A minibinder against a DUF3127 domain-containing protein

The starting design is a helical minibinder of 71 residues, modelled against the strands and loops of its target, a DUF3127 domain-containing protein.

Starting binder: SSEEEAVLKALDRLLKEQGDDPENIVEGLAKLSERVPFSKELIDKIFDRIAKHFGDEEAVEILTEFIERIQ

Target: MEVIGKIKLINETQTFGSNGFRKREMVITTDEQYPQMILIEFIQDKVDLLNNYQVGQDVKVSINLRGREWINPQGEAKYFNAIQGWRIENLQQAAPQNMPPVDQFQPAPDLNTEEPDDLPF

Folding the sequences together gives this model.
Amino acid sequence: MEVIGKIKLINETQTFGSNGFRKREMVITTDEQYPQMILIEFIQDKVDLLNNYQVGQDVKVSINLRGREWINPQGEAKYFNAIQGWRIENLQQAAPQNMPPVDQFQPAPDLNTEEPDDLPF
Amino acid sequence: SSEEEAVLKALDRLLKEQGDDPENIVEGLAKLSERVPFSKELIDKIFDRIAKHFGDEEAVEILTEFIERIQ
């Protein structure tokens, strides 16, 4: 299953557990009359696929749909969906390497280390 | 701390008794978080236990749902 859109944002990599299991989130905006902002999660080794991508690129993302049902104590069903990315490809000709010159928009790594009082994930 | 160890012990019991459904774990974590603040270190230990039981991918989903639930 595939979704096509323009990268709206790429979050910082989150880590979990003593072995440092990794998750990274990306949002794409679909090219539709009513654009949809699709959150796609990349986990573990798939996190590294995003290292070569940037906000504003048109991409095709191969995804798996995941879903679960939860019945609360009141007998009410709740549904949770997730979209997992396992492949990404650029739909445009590769831009020159200095298109994001000096990478002024690359977040400083220190921003993540400056959130000691927040949940780390 | 002793409170964090109590959370981990409760989680181990929850996994043993109700670990056939991941959503039981989400609910149990939500209840435990009302009593004890969850540090990064505690969350990492929680992740390791859940991942041992369900695997890494399910553990990430369980923790993600837990975080969304307590917001």

Every structure and every effect on binding described here is predicted by computation, not measured.

Helix 3 of the binder lies along target F16, G17 and S18. Its D44 and D48 hydrogen-bond to the target backbone, while its F47 rests against target F16, G17 and F21. Helix 4 crosses the strands, where binder E57, E58, E61 and E65 form salt bridges with target R66 or R68, and helix 2 meets target R68 and W70. Each candidate carries mutations in the binder and is compared with the reference, the best design so far, from which it is made.

True or false: V60→A + E61→D strengthens predicted binding to the target. True, modelled binding improves, and this candidate becomes the reference. On helix 4, V60 touches target F21 and K23, whereas the smaller alanine sits against F16 and F21. Shortening the acid at 61 moves its salt bridge from target R66 to K23, although it also comes near the like charge of target E41. The binder shifts, giving up some helix 2 contacts while its E57 gains a hydrogen bond to target Q84. Shorter side chains may let helix 4 settle more comfortably, but neither mutation can be credited alone.

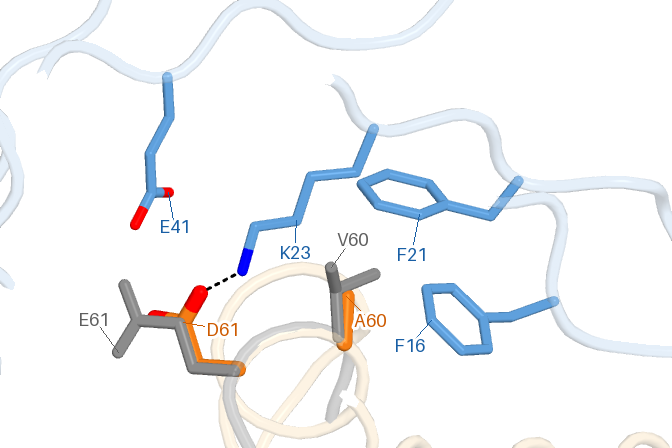
V60→A + E61→D, with old side chains in grey, new ones in orange, and target F16, F21, K23 and E41 in blue. These views use one predicted model apiece and draw its polar contacts as dashes; the text follows the consensus of the predictions, so the two can differ.

Does G55→D favour predicted binding or disfavour it? It disfavours it in the model. Position 55 lies in the loop before helix 4, and neither residue makes a lasting contact with the target. Yet the binder shifts, regaining some helix 2 contacts but losing those of its F47, E57 and A60 with target G17, Q84 and F16, respectively. Glycine allows unusual backbone angles, so it may help this loop position the helices on either side.

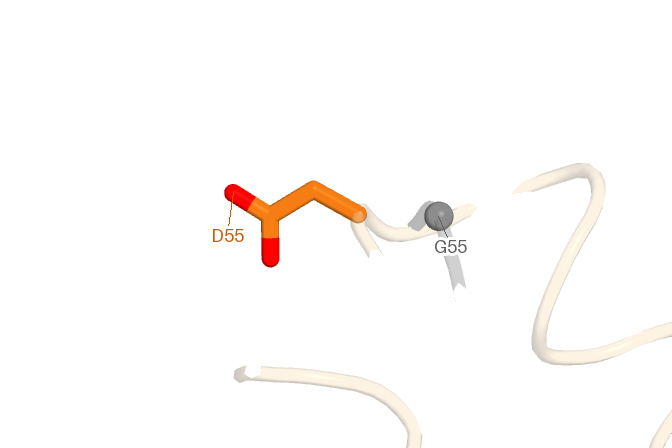
G55→D, with no target residue near enough to be drawn.

What change in predicted affinity results from F54→Y? Predicted affinity holds about steady, and the reference stays. F54, on helix 3, leans on target W70, while tyrosine only grazes it. The added hydroxyl finds no evident partner, and the looser ring contact seems to cost little.

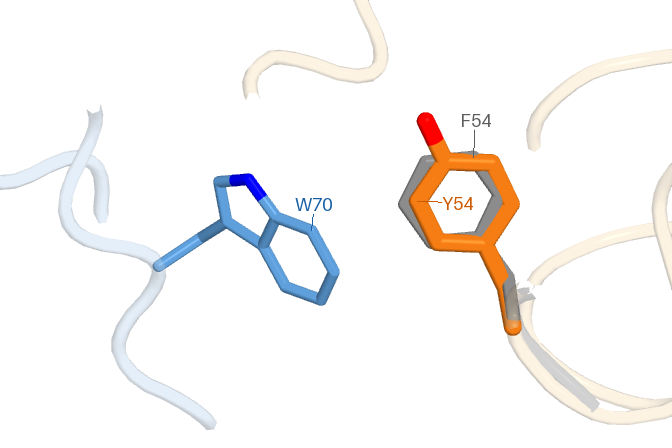
F54→Y beside target W70.

True or false: T64→H is expected to strengthen binding. False; predicted binding gets weaker. In the reference, T64 on helix 4 hydrogen-bonds to target Q14, and histidine bonds to target E41 instead. One hydrogen bond need not be worth another: the original partner may be preferable, or the larger ring may fit less easily against the strands.

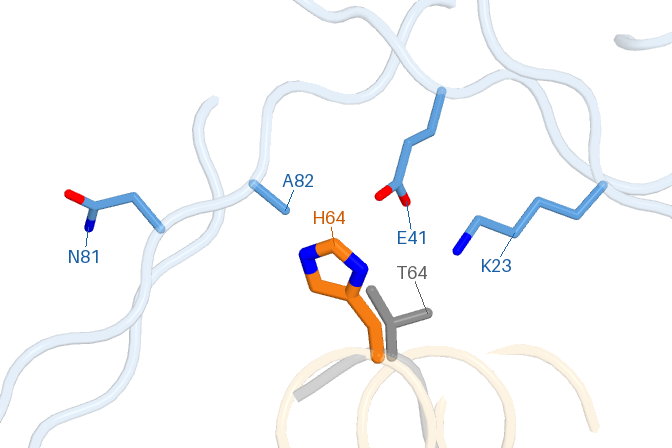
T64→H among target K23, E41, N81 and A82.

Does A60→I + T64→I favour or disfavour modelled binding? It strongly disfavours it, and no reliable bound arrangement is predicted. In the reference, A60 nestles against target F16 and F21, and T64, a helical turn away, bonds to target Q14. Isoleucine adds branched bulk at the first site and removes the hydroxyl at the second. Either could unseat helix 4.

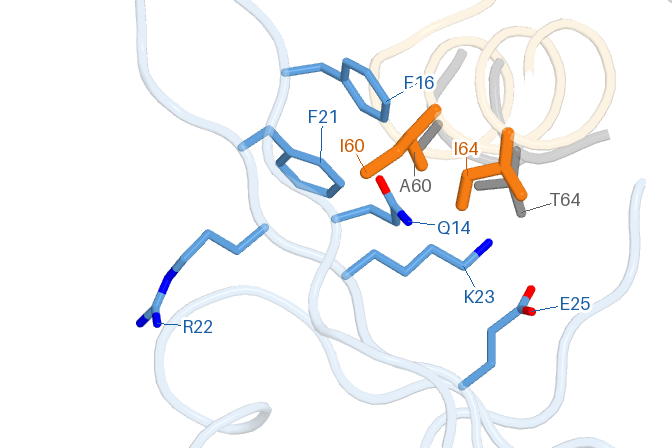
A60→I + T64→I with target Q14, F16, F21 and K23.

How does predicted affinity respond to D44→G? It falls sharply. D44 on helix 3 lies against target G17 and hydrogen-bonds to its backbone; with glycine there, the binder cannot be placed with confidence. Glycine has no side chain to make that bond and also tends to destabilise helices, so both effects may contribute.

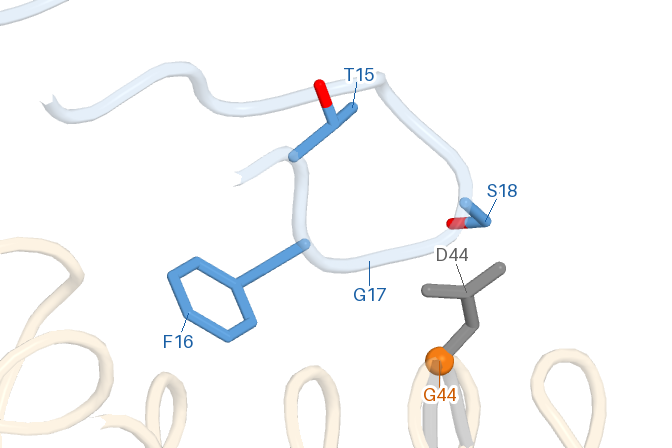
D44→G beside target T15, F16, G17 and S18.

True or false: D44→E + T64→S improves computed binding. False; computed binding weakens. Glutamate keeps the charge and touches target G17 and S18, but loses the backbone hydrogen bond. Binder K40 also loses its bond to the backbone of target T15. Serine at 64 keeps the bond to target Q14 and adds one to K23. The contacts suggest that the acid at 44 is now too long, though the paired mutations leave that unproven.

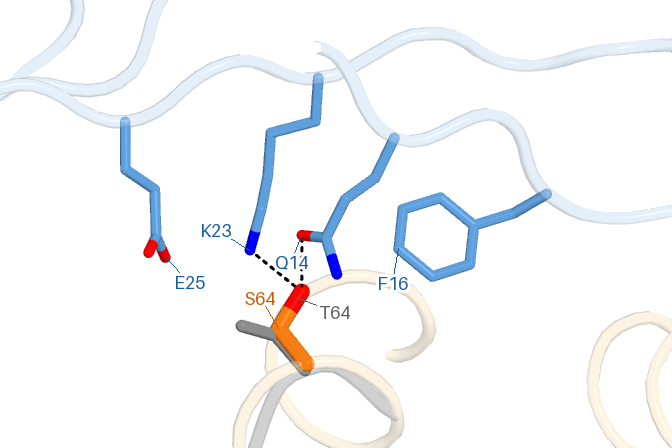
T64→S with target Q14, F16, K23 and E25.

Is D44→N + E57→L predicted to favour binding or disfavour it? The prediction is unfavourable. Asparagine preserves the bond to the backbone of target G17. On helix 4, leucine still touches target I43 but cannot reproduce the glutamate's salt bridge with R66 or hydrogen bond to Q84. The binder shifts, and its K40 lets go of target T15. The lost polar contacts at 57 are a plausible cause, although removing the charge at 44 may matter too.

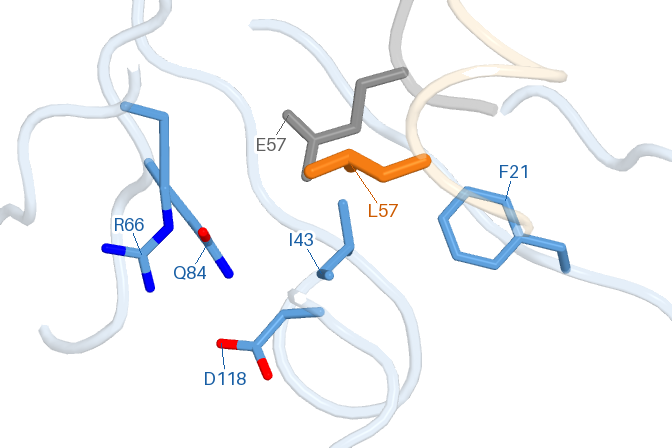
E57→L among target F21, I43, R66 and Q84.

What happens to predicted affinity with K40→Y + E57→Q? It drops steeply, and the model finds no dependable placement for the binder. In the reference, K40 on helix 3 reaches the backbone of target T15, and E57 pairs with target R66. Tyrosine replaces a flexible amine-tipped chain with a stiff ring, while glutamine keeps the shape of glutamate without its charge. Both helices may therefore lose an attachment at once.

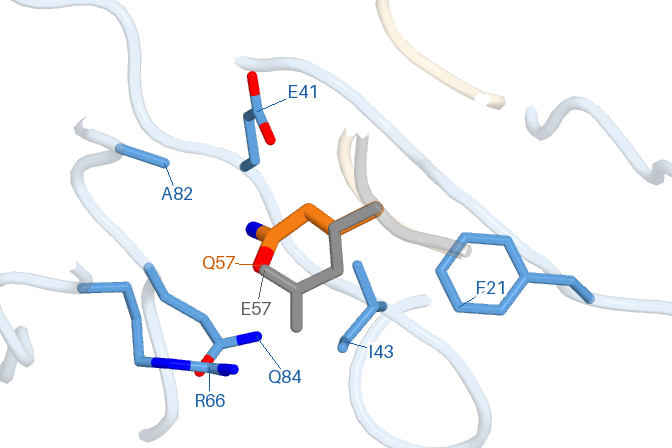
E57→Q with target F21, I43, R66 and Q84.

True or false: F47→L strengthens binding in the model. False; predicted binding is far weaker. F47 extends from helix 3 onto target F16, G17 and F21, whereas the leucine candidate has no trustworthy bound structure. Leucine is also hydrophobic, which suggests that this patch needs the broad, flat surface of an aromatic ring.

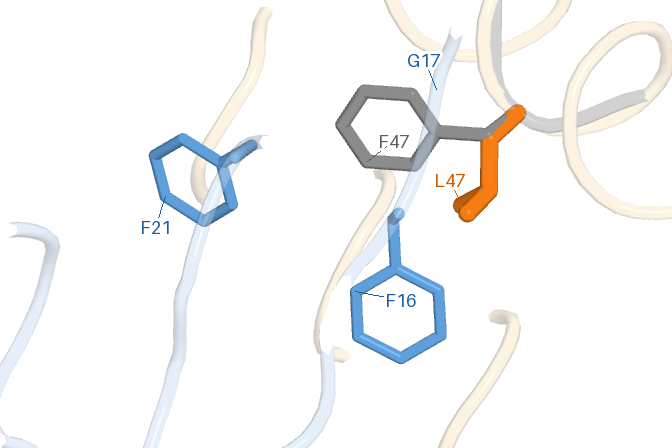
F47→L facing target F16, G17 and F21.

Does D48→H help or hinder predicted binding? It hinders it severely. D48 on helix 3 rests against the target loop at G17 and S18, hydrogen-bonding to both the backbone and the side chain of S18. With histidine, the binder's position is uncertain. A compact carboxylate can accept several hydrogen bonds at once, an arrangement the ring probably cannot copy.

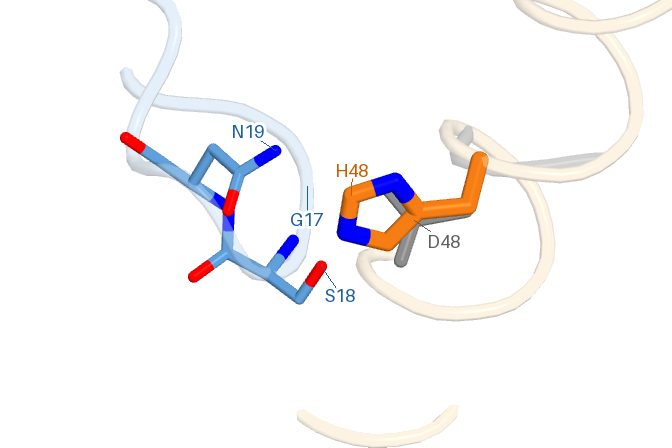
D48→H beside target G17, S18 and N19.

How does D20→N + D48→L change predicted affinity? Predicted affinity falls a long way, with no convincing complex to inspect. In the reference, D20 in the loop before helix 2 touches target W70 and N72. Asparagine is a modest change there, whereas leucine at 48 cannot make either side-chain hydrogen bond to target S18. The histidine result makes position 48 the likelier cause, but this candidate does not separate the two.

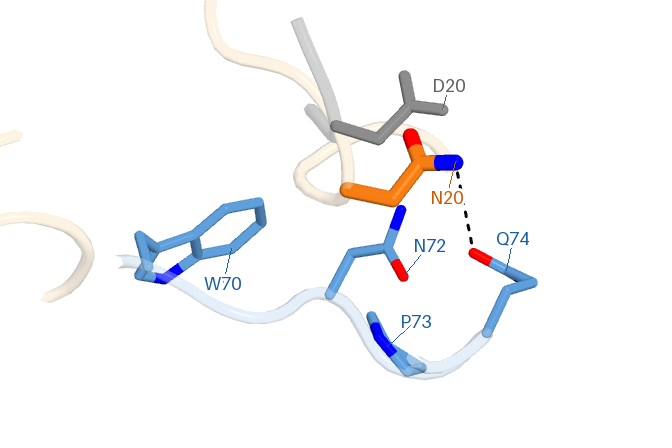
D20→N near target W70, N72, P73 and Q74.

True or false: D20→G strengthens predicted binding. True, it improves, and G20 joins A60 and D61 in the reference. Glycine gives up the aspartate's contact with target N72 and only brushes W70, but its neighbours gain. The backbone of binder G19 now hydrogen-bonds to target W70, and binder E23 forms a salt bridge with target K78. A more pliable loop probably lets these groups reach their partners.

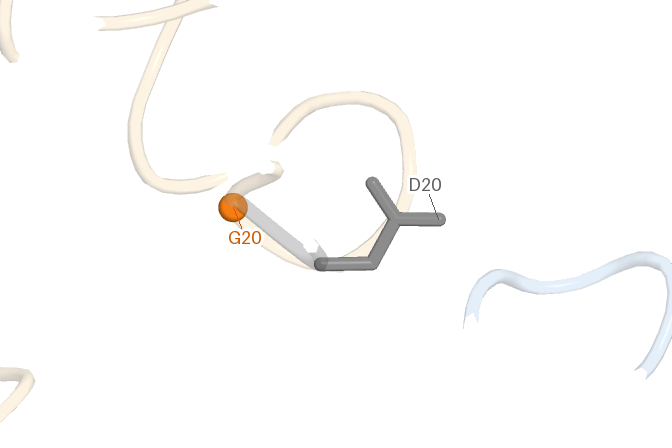
D20→G, with no target residue within drawing distance.

Does A60→F + D61→H favour or disfavour computed binding? It disfavours it heavily, leaving the modelled placement unreliable. A60 fits against target F16 and F21, and D61 pairs with target K23. Phenylalanine might seem a natural partner for those rings, but there may be no room for it, and histidine removes the negative charge facing the lysine. Either could account for the result.

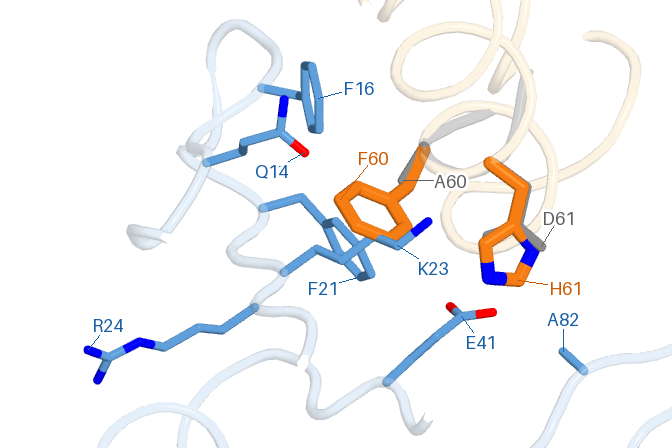
A60→F + D61→H with target F16, F21, K23 and E41.

What does F54→K do to predicted affinity? Predicted affinity rises, and K54 is carried into the reference. With G20 in place, F54 only skims target R68 and W70, and lysine makes no persistent target contact, so the contacts do not explain the gain. A helix-friendly, charged residue may simply suit this site better than an underused hydrophobic ring.

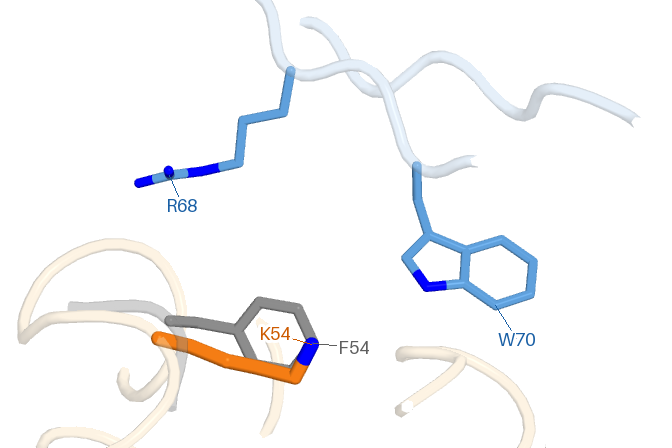
F54→K near target R68 and W70.

True or false: D44→A + E57→D is predicted to tighten binding. False; modelled binding becomes much weaker. Alanine still touches target G17 but cannot hydrogen-bond to it through its side chain. Aspartate at 57 retains the salt bridge with target R66, yet loses the contacts with F21, I43 and Q84 and sits near the negative charge of target E41. Binder I67 also parts from target F16. Keeping the charge at 57 does not rescue this pair, though each mutation's share is unknown.

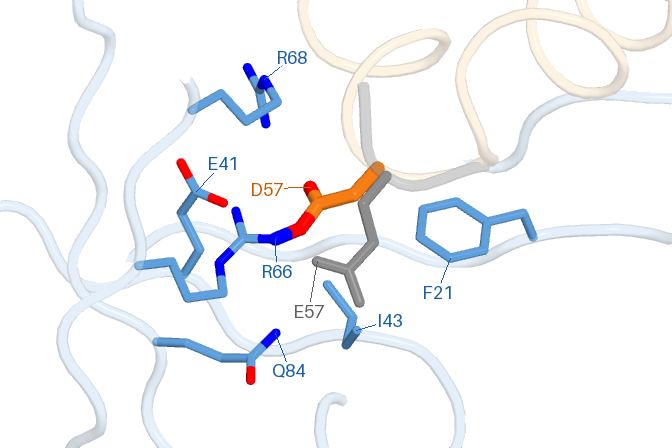
E57→D among target F21, E41, I43, R66 and Q84.

Does D21→S + D48→E favour predicted binding or disfavour it? It disfavours it greatly. In the binder loop, D21 lies against target W70 and pairs with K78, while serine holds neither. The salt bridge from binder E23 to target K78 also goes, as does the contact of binder I67 with target F16, although binder Q18 now touches target P73. Glutamate at 48 keeps both bonds to target S18. This points towards position 21, but the longer acid at 48 may carry its own cost.

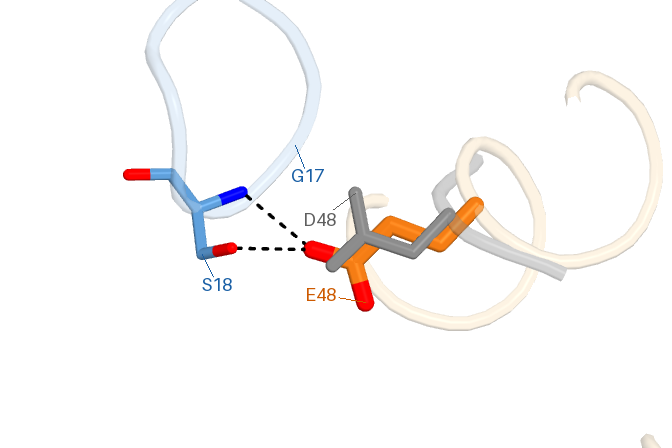
D48→E beside target G17 and S18.

What change in predicted affinity follows E57→V + A60→Y? Predicted affinity falls sharply. Valine loses the salt bridge with target R66 and the bond to Q84, and scarcely reaches R66 and R68. Tyrosine touches target F21 and K23 and hydrogen-bonds to E41, but leaves F16. The binder shifts: its D61 pairs with target R66 and its I62 meets W70, while its G19 and D21 lose their hold on the W70 and K78 patch. Added bulk at 60 and the missing acid at 57 may both drive this displacement.

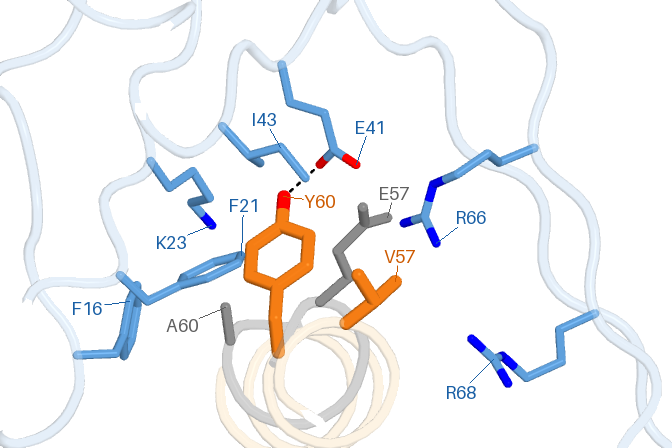
E57→V + A60→Y with target F16, F21, K23, E41, R66 and R68.

The best design overall carries D20→G + F54→K + V60→A + E61→D, and its predicted binding is far better than that of the start, with a confidently modelled interface.

Final binder: SSEEEAVLKALDRLLKEQGGDPENIVEGLAKLSERVPFSKELIDKIFDRIAKHKGDEEAADILTEFIERIQ

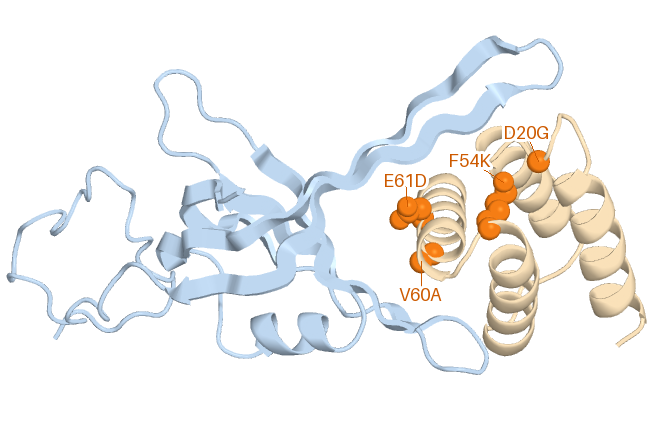
The whole final complex, with the target in pale blue, the binder in pale orange and the side chains that differ from the start as orange spheres.

The predictions favour a binder that covers target F16 and F21 with an aromatic ring at 47 and a small side chain at 60, supported by binder L63 and I67. Beside this hydrophobic centre, they favour aspartates at 44 and 48 to hydrogen-bond with the target loop at G17 and S18, and lysine at 40 to reach the backbone of target T15. Along helix 4, the preferred set is glutamate at 57 for target R66 and Q84, aspartate at 61 for target K23, and threonine at 64 for target Q14. At the edge, glycine at 20 accompanies a backbone bond to target W70, while acids at 21 and 23 engage target K78. The preferences at 21, 40, 57, 60 and 61 rest on paired mutations and are less certain.

The predictions argue against trading the ring at 47 for leucine, stripping the hydrogen-bonding acids from 44 or 48, shortening or neutralising 57, and adding bulk at 60 or 64. They also favour glycine over aspartate at 55 and lysine over phenylalanine at 54, so positions with no steady hold on the target still deserve attention.